# Tuning a minibinder against a bacterial HxlR-type domain

The target is a bacterial protein with an HxlR-type helix-turn-helix domain: MAPEECPVRGVIDGIGDKWSVLVMLHLSHGEQRFSAIRRLIPDISQRVLTATLRKLEREGLVWRHVQSTIPPAVTYGITELGASLIGHFMALAEWAKSNRPRINAARQDFDQRVS

The starting design is a 94-residue minibinder: SDDDEEDDAAEDAVDDAYEAAMAVIEAGNSSYSPEDIRAIFQNYLDAFSRFARRMLRKGRPPTSKERRKIAAFARNAAALYRELFLSDNFSFLQ

Structure prediction before any mutation:
Amino acid sequence: MAPEECPVRGVIDGIGDKWSVLVMLHLSHGEQRFSAIRRLIPDISQRVLTATLRKLEREGLVWRHVQSTIPPAVTYGITELGASLIGHFMALAEWAKSNRPRINAARQDFDQRVS
Amino acid sequence: SDDDEEDDAAEDAVDDAYEAAMAVIEAGNSSYSPEDIRAIFQNYLDAFSRFARRMLRKGRPPTSKERRKIAAFARNAAALYRELFLSDNFSFLQ
Repeated sequence: MAPEECPVRGVIDGIGDKWSVLVMLHLSHGEQRFSAIRRLIPDISQRVLTATLRKLEREGLVWRHVQSTIPPAVTYGITELGASLIGHFMALAEWAKSNRPRINAARQDFDQRVS
Repeated sequence: SDDDEEDDAAEDAVDDAYEAAMAVIEAGNSSYSPEDIRAIFQNYLDAFSRFARRMLRKGRPPTSKERRKIAAFARNAAALYRELFLSDNFSFLQ
């Protein structure tokens, strides 16, 4: 299977960065304006948030609503697909939390063998 | 504090106004009149002016963060101007 054809690579590329996960997590709790998302993720830059939101929209994981007022207003929310995906991420995070002692023990054992 | 909340609100207004103007550009919707397009751009400029006035009232040199916001405004204003007034998407303004 060529790398470009791998479904797992596609998902990782879409949400493989911390910004994508954080944006989806916050949007899973309710729709937000752009500035509100920035407040919830204070270390994200405007450019990175814009790029992240466009990527997530392209992947069908978030939606963008433009209210046609003057001036216009923009709201972001999570899609049903995005909500199902963030649910799997939360399960993975719980797995990582539960298995941290085992991972730490394995890491310590490895470090002792190769030191 | 109430002053920190007003500073945050002024900054938020700049971010939201930019994002809204970009959304109009990306949709390519030509239902807006020339006056509407000018108002969208003016709204962004007004949001930054409010932020800048609050910054200047502090009576101190701008912080590194504030300087970056000024630089970002210069780039973003130029980008919005090009897209709203110079691109073919809104050629009815010519």

The site on the target has two faces. One is helical and rich in arginine, with F34, S35, R38, R39, Q46 and R54 among its residues and R33 in a loop alongside. The other consists of strands bearing R64, V66 and V74, plus a nonpolar loop, I70, P71 and P72. The binder starts with its acidic helix 1 across the site and its helix 2 against that loop.

All structures and effects on binding described here are computed, not measured in a lab. Each candidate is built on the best design so far, the incumbent, and compared with it. Substitutions always refer to the binder.

## 1. D12Q/Y32M

D12, in helix 1, rests against the target's S35 and R39 and forms a salt bridge with the arginine. Y32, in a binder loop, leans on the target's I70. The candidate comes out far behind in the prediction, with no reliable bound position. Glutamine gives up a charge and methionine a flat ring, and either loss could be responsible.

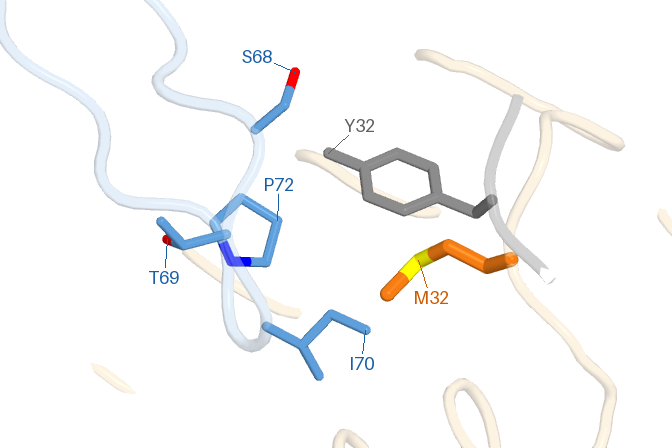
Y32M beside the target's I70 and P72, with the old side chain gray, the new one orange and target residues blue. Only one of the repeated predictions is pictured each time, with dashes for its possible hydrogen bonds; only those that persist from model to model count as bonds in the text.

## 2. E11Q/D15K

These two helix 1 acids pair with target arginines, E11 with R39 and D15 with R38. Changing both is predicted to be very harmful, and no convincing complex forms. One negative charge is erased and the other reversed, so repulsion from the arginines is a plausible cause.

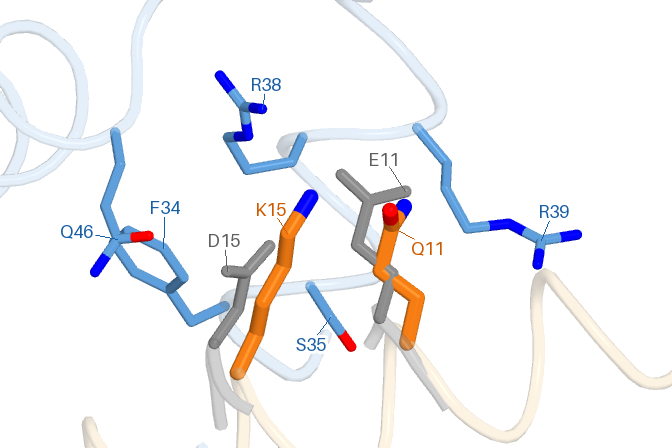
E11Q/D15K near the target's R38, R39 and Q46.

## 3. D12E

D12, the partner of the target's S35 and R39, grows by one carbon and keeps its charge. This is predicted to be harmful. E12 still touches S35 and bridges to R39, but the binder's D8 loses its packing, salt bridge and backbone hydrogen bond with that arginine. The longer acid seems to hold R39 in a way that shuts out its neighbor.

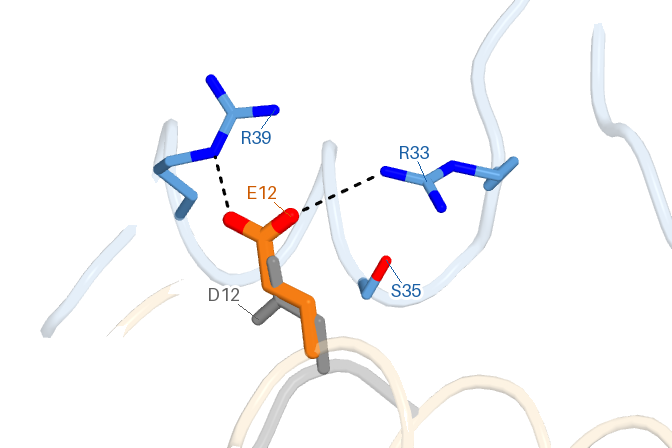
D12E with the target's R33, S35 and R39.

## 4. M22L/I40R

M22, in helix 1, only grazes the target's R54, while I40, in helix 2, nestles against its I70 and P72. The prediction puts this pair far behind and cannot place the binder with confidence. A charged arginine against a nonpolar loop is the likelier problem, although M22L is not tested separately.

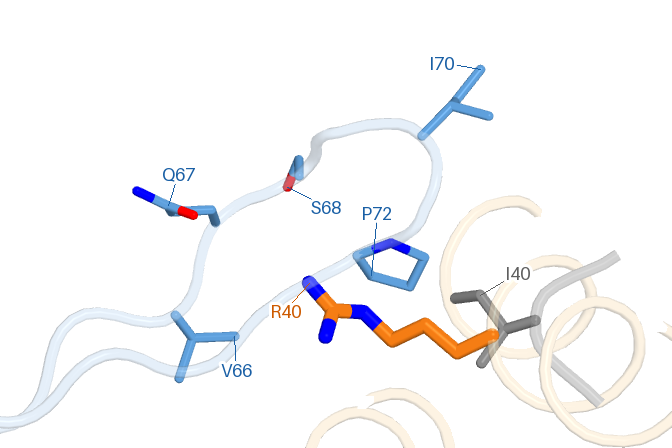
I40R near the target's I70 and P72.

## 5. E19L/M22Q

E19 sits mid-helix 1, where it lies against the target's F34, V74 and Y76, bridges to R54 and hydrogen-bonds to Y76. M22 brushes the same R54. The combination is predicted to be very harmful, leaving no dependable binding mode. Branched leucine may fit this spot poorly, or glutamine may be a poor stand-in for methionine.

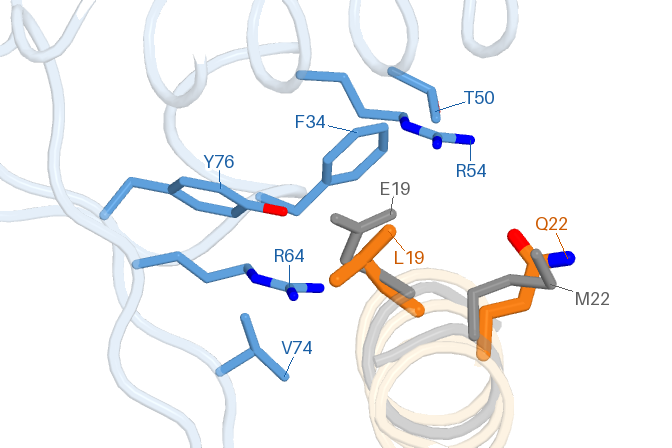
E19L/M22Q with the target's F34, R54, V74 and Y76.

## 6. E19A/K69Y

E19, with its contacts to the target's F34, R54, V74 and Y76, is cut back to a methyl group. K69, in helix 3, holds a positive charge near the target's R38. This candidate comes out ahead in the prediction and becomes the incumbent.

A19 touches only F34, and Y69 skims the target's R38 and Q46. Nearby, the binder's E11 switches from R39 to R38, and its D15 gains contact with S35 and a hydrogen bond to Q46. A smaller residue may let helix 1 settle, and removing lysine may relieve repulsion, but the credit cannot be divided. Evidently the design can do without E19's polar bonds, so their loss alone is unlikely to explain candidate 5.

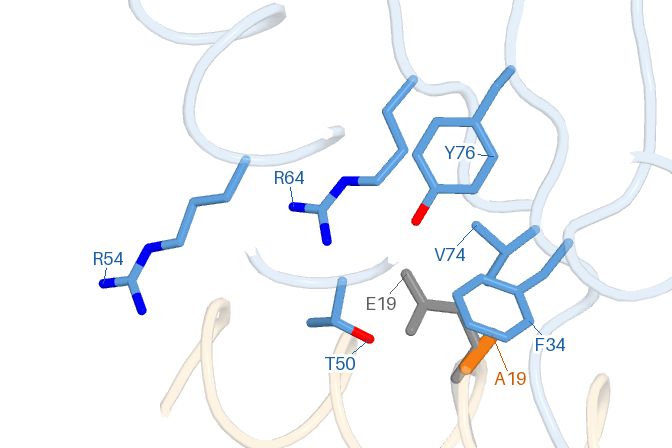
E19A with the target's F34, R54, V74 and Y76.

## 7. D15Y/E26Y

D15 now lies against the target's F34, S35 and R38, with a salt bridge to R38 and a hydrogen bond to Q46. Farther along helix 1, E26 pairs with the target's R64. The two tyrosines are predicted to be harmful. Y15 covers much the same surface and Y26 rests on R54, but those three polar bonds disappear, as does the binder's Y18 contact with F34. Aromatic packing appears to be a poor trade for charge pairing here.

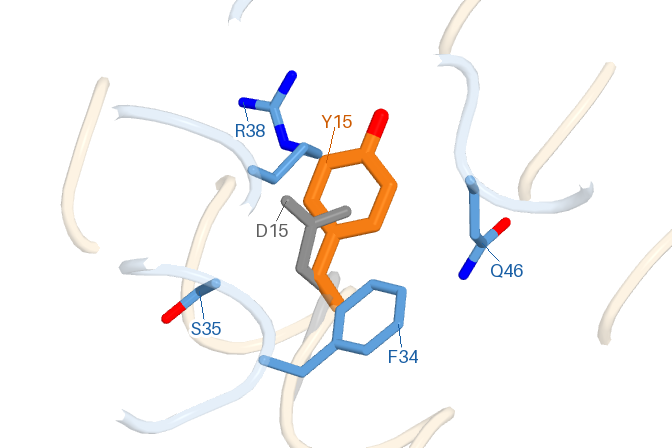
D15Y with the target's F34, S35, R38 and Q46.

## 8. E26D

The acid paired with the target's R64 is shortened by one carbon. The change is predicted to be harmless but no improvement, so the incumbent stays. D26 bridges to both R54 and R64, while the binder's D15 loses some packing on R38. Either acid seems to serve, and an extra salt bridge need not bring a gain.

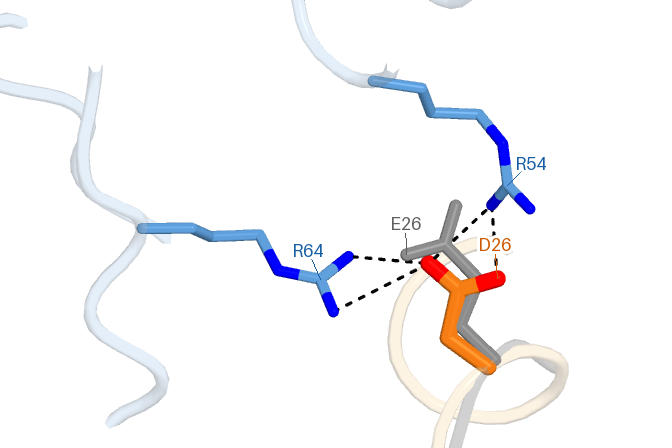
E26D with the target's R54 and R64.

## 9. D16E/A20V

D16, in helix 1, touches the target's R33 and S35, forming a salt bridge with the first and hydrogen bonds with the side chain and backbone of the second. One turn on, A20 meets the target's P72. Enlarging both leaves the candidate far behind in the prediction. The new residues keep those contacts, yet the binder's A23 leaves V66 and its Y32 leaves I70 and P72. The added bulk may lever the binder away from the strand and loop.

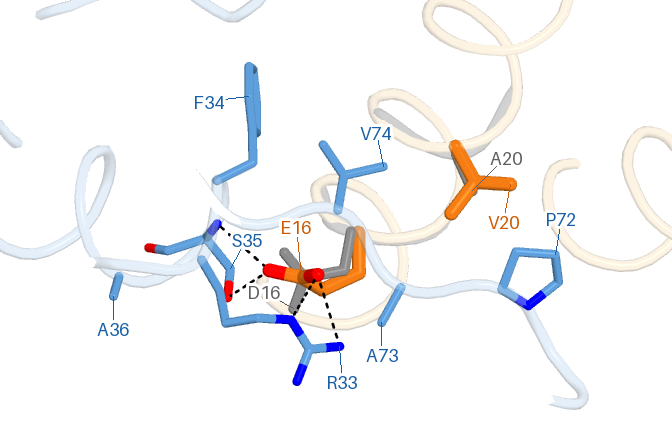
D16E/A20V with the target's R33, S35 and P72.

## 10. E11V/A20V

E11 bridges to the target's R38, and A20 sits on its P72. Valine at both positions is predicted to be harmful. V11 makes no lasting contact, while V20 spreads onto the target's A73 and V74. The binder's A23 and Y32 lose the same contacts as in candidate 9, which points to the shared A20V as the cause of that shift. The lost salt bridge may add to the cost.

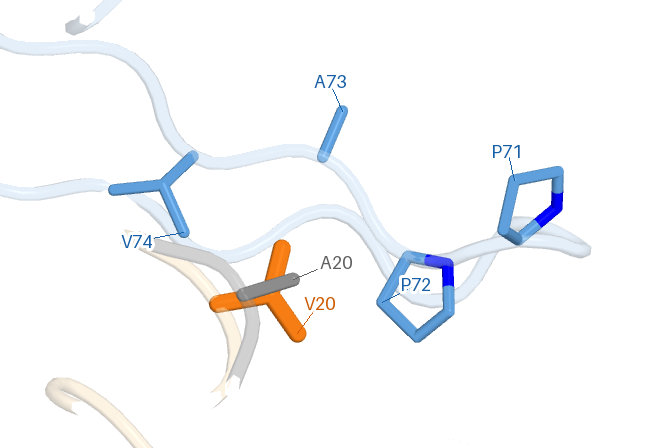
A20V with the target's P72, A73 and V74.

## 11. D8E/Y69P

D8, early in helix 1, forms a salt bridge with the target's R39, and Y69 lightly touches its R38 and Q46. In the prediction, this candidate falls behind. E8 leans on R39 without bridging, and P69 has no stable contact. The binder's E11 also loses R38, Y18 loses F34, and I40 loses P71. Proline may distort helix 3, though D8E could contribute too.

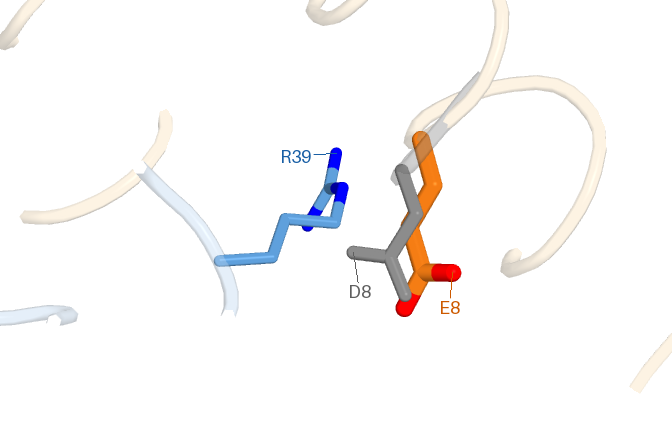
D8E beside the target's R39.

## 12. Y69D/Y81R

Both tyrosines belong to helix 3. Y69 skims the target's R38 and Q46, and Y81 has no consistent contact with the target. The pair is predicted to be helpful and joins the incumbent. Neither new residue steadily touches the target, but the binder's F73 now rests on Q46. An acid at 69 may suit the positive surroundings, or helix 3 may sit differently; the contacts leave the gain largely unexplained.

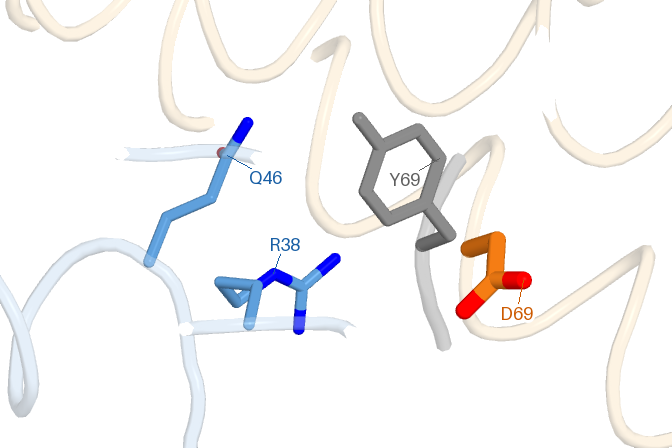
Y69D near the target's R38 and Q46.

## 13. V24L

V24, late in helix 1, makes only glancing contact with the target's P72. Leucine comes out far behind in the prediction. L24 has no steady contact with the target, and so small a loss hardly explains the result. The larger side chain may disturb the binder's own packing.

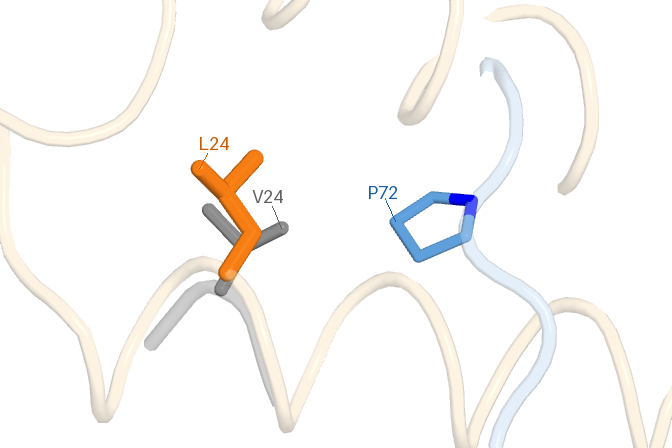
V24L near the target's P72.

## 14. V24I/D36Y

V24 just reaches the target's P72, and D36, in helix 2, lies against its I70. These substitutions are predicted to be harmful. Y36 touches both S68 and I70 of the target, but I24 makes no lasting contact, the binder's Y18 leaves F34, and its A23 leaves V66. Extra bulk at either position could be displacing helix 1.

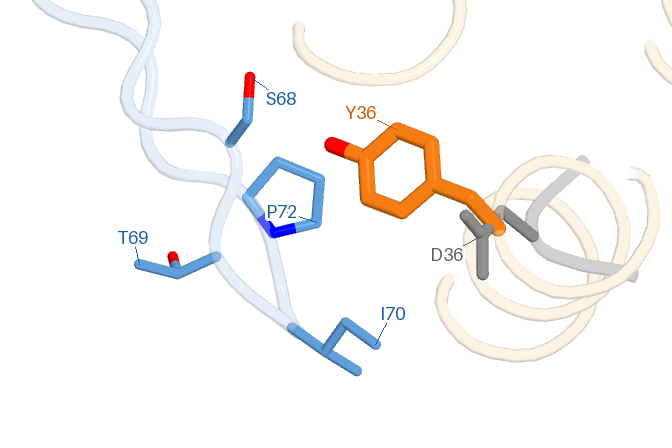
D36Y with the target's S68, I70 and P72.

## 15. A39P

The binder's A39, in helix 2, is in faint contact with the target's I70. With proline here, the design comes out behind in the prediction. P39 loses that touch, the binder's Y32 and D36 both lose I70, and its A23 loses V66. Proline cannot donate a backbone hydrogen bond, so it probably bends the helix that presents this surface.

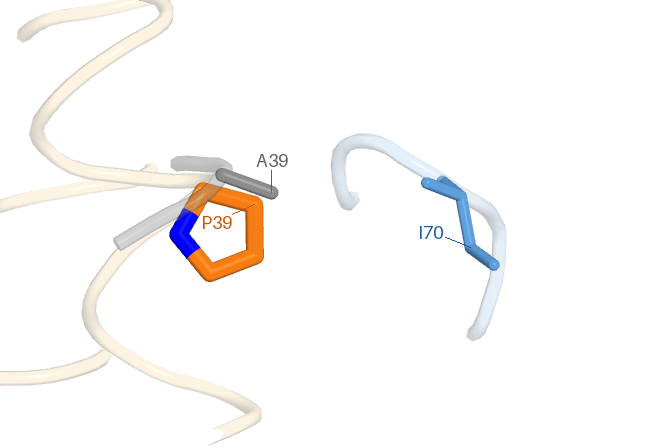
A39P near the target's I70.

## 16. D16L

D16 bridges to the target's R33 and hydrogen-bonds to both the side chain and backbone of S35. Leucine, similar in shape but nonpolar, is predicted to be very harmful. L16 still touches both residues but makes none of the polar bonds, and the binder's N43 loses P71. Filling the space is apparently not enough: S35 seems to need a hydrogen-bond acceptor.

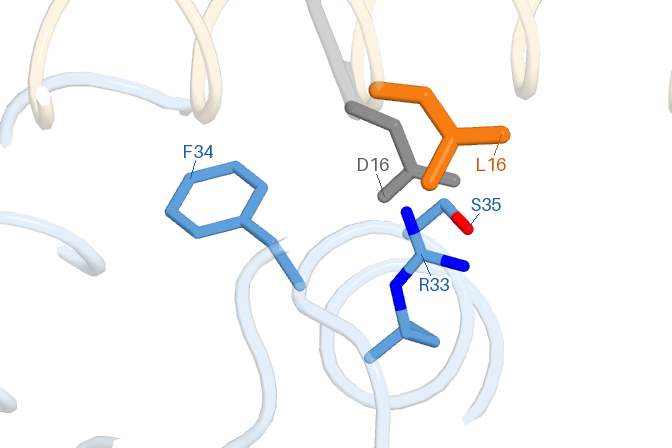
D16L with the target's R33, F34 and S35.

## 17. D8Q

In the current incumbent, D8 only brushes the target's R39. Glutamine is predicted to be helpful and is carried forward. Q8 lies against R39, and the binder's D12 gains packing on the same arginine. With D12 already supplying a negative charge, a longer, neutral neighbor may suit R39 better than a second acid.

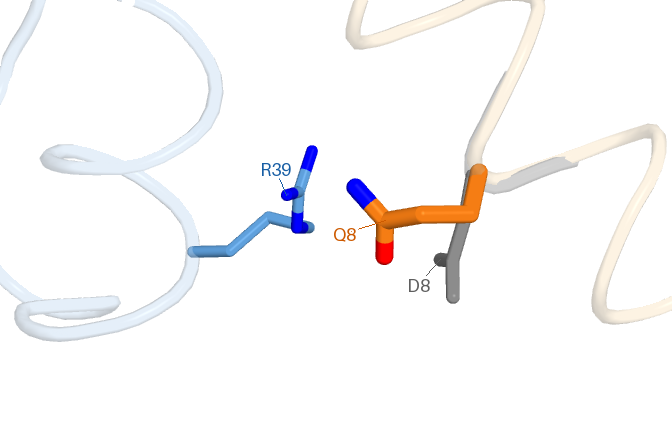
D8Q beside the target's R39.

## 18. D16Q/A20M

D16 touches the target's R33 and holds S35 through side-chain and backbone hydrogen bonds, while A20 sits against its P72. The prediction places this candidate far behind, with no trustworthy complex. Glutamine can hydrogen-bond, but it is longer and uncharged, and methionine is much larger than alanine. As in candidate 9, crowding at either position is a reasonable suspect.

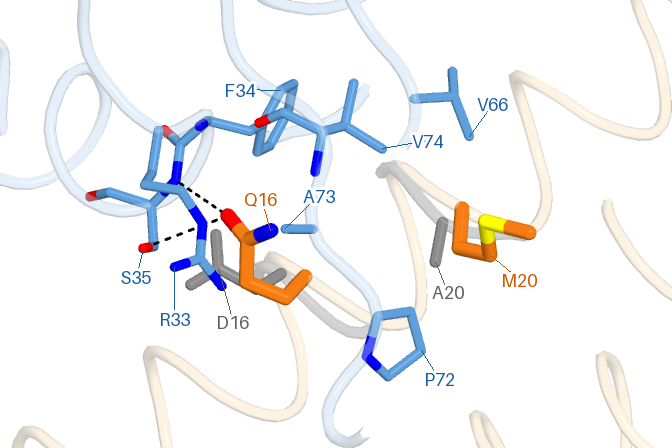
D16Q/A20M with the target's R33, S35, V66 and P72.

## The final design

Candidate 17 is the best overall, differing from the start by D8Q/E19A/K69D/Y81R. It comes out far ahead of the starting design in the prediction, with a confidently modelled interface.

Its sequence is: SDDDEEDQAAEDAVDDAYAAAMAVIEAGNSSYSPEDIRAIFQNYLDAFSRFARRMLRKGRPPTSKERRDIAAFARNAAALRRELFLSDNFSFLQ

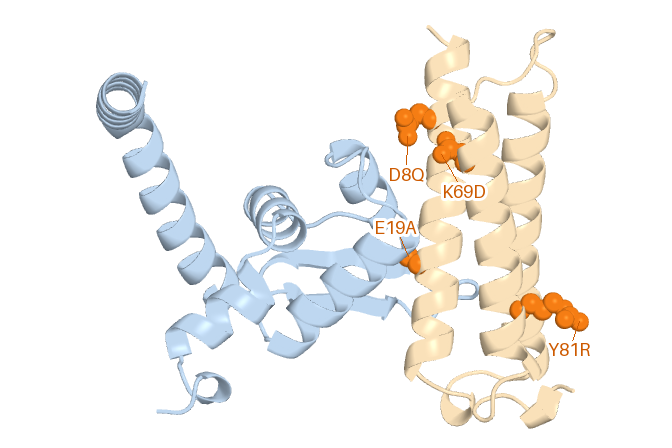
The final complex, with the target pale blue, the binder pale orange and the side chains that differ from the start as orange spheres.

## What this target wants

The predictions favor an acidic helix 1 facing the target's arginines. The binder's D12 pairs with R39, E11 and D15 with R38, and E26 with R64, while D16 hydrogen-bonds to S35. Single substitutions support aspartate over glutamate at 12 and over leucine at 16, whereas position 26 accepts either acid. At position 8, neutral glutamine is preferred to aspartate.

Farther along that helix, the predictions favor small side chains: alanine at binder positions 19, 20 and 23, facing the target's F34, P72 and V66, and valine at 24. The evidence for 19 and 20 comes from paired substitutions, and 23 is never varied. The binder's Y32, D36 and I40 cover the target's I70–P72 loop, Y18 rests on F34, and F73 and N76 meet Q46.

The changes to avoid, judging by these predictions, are positive charge facing the target's R38 or its nonpolar loop, loss of the acids at binder positions 12, 15 and 16, added bulk at 16, 20 and 24, and proline within the helices. A new contact is worth little if it costs the binder its seat elsewhere.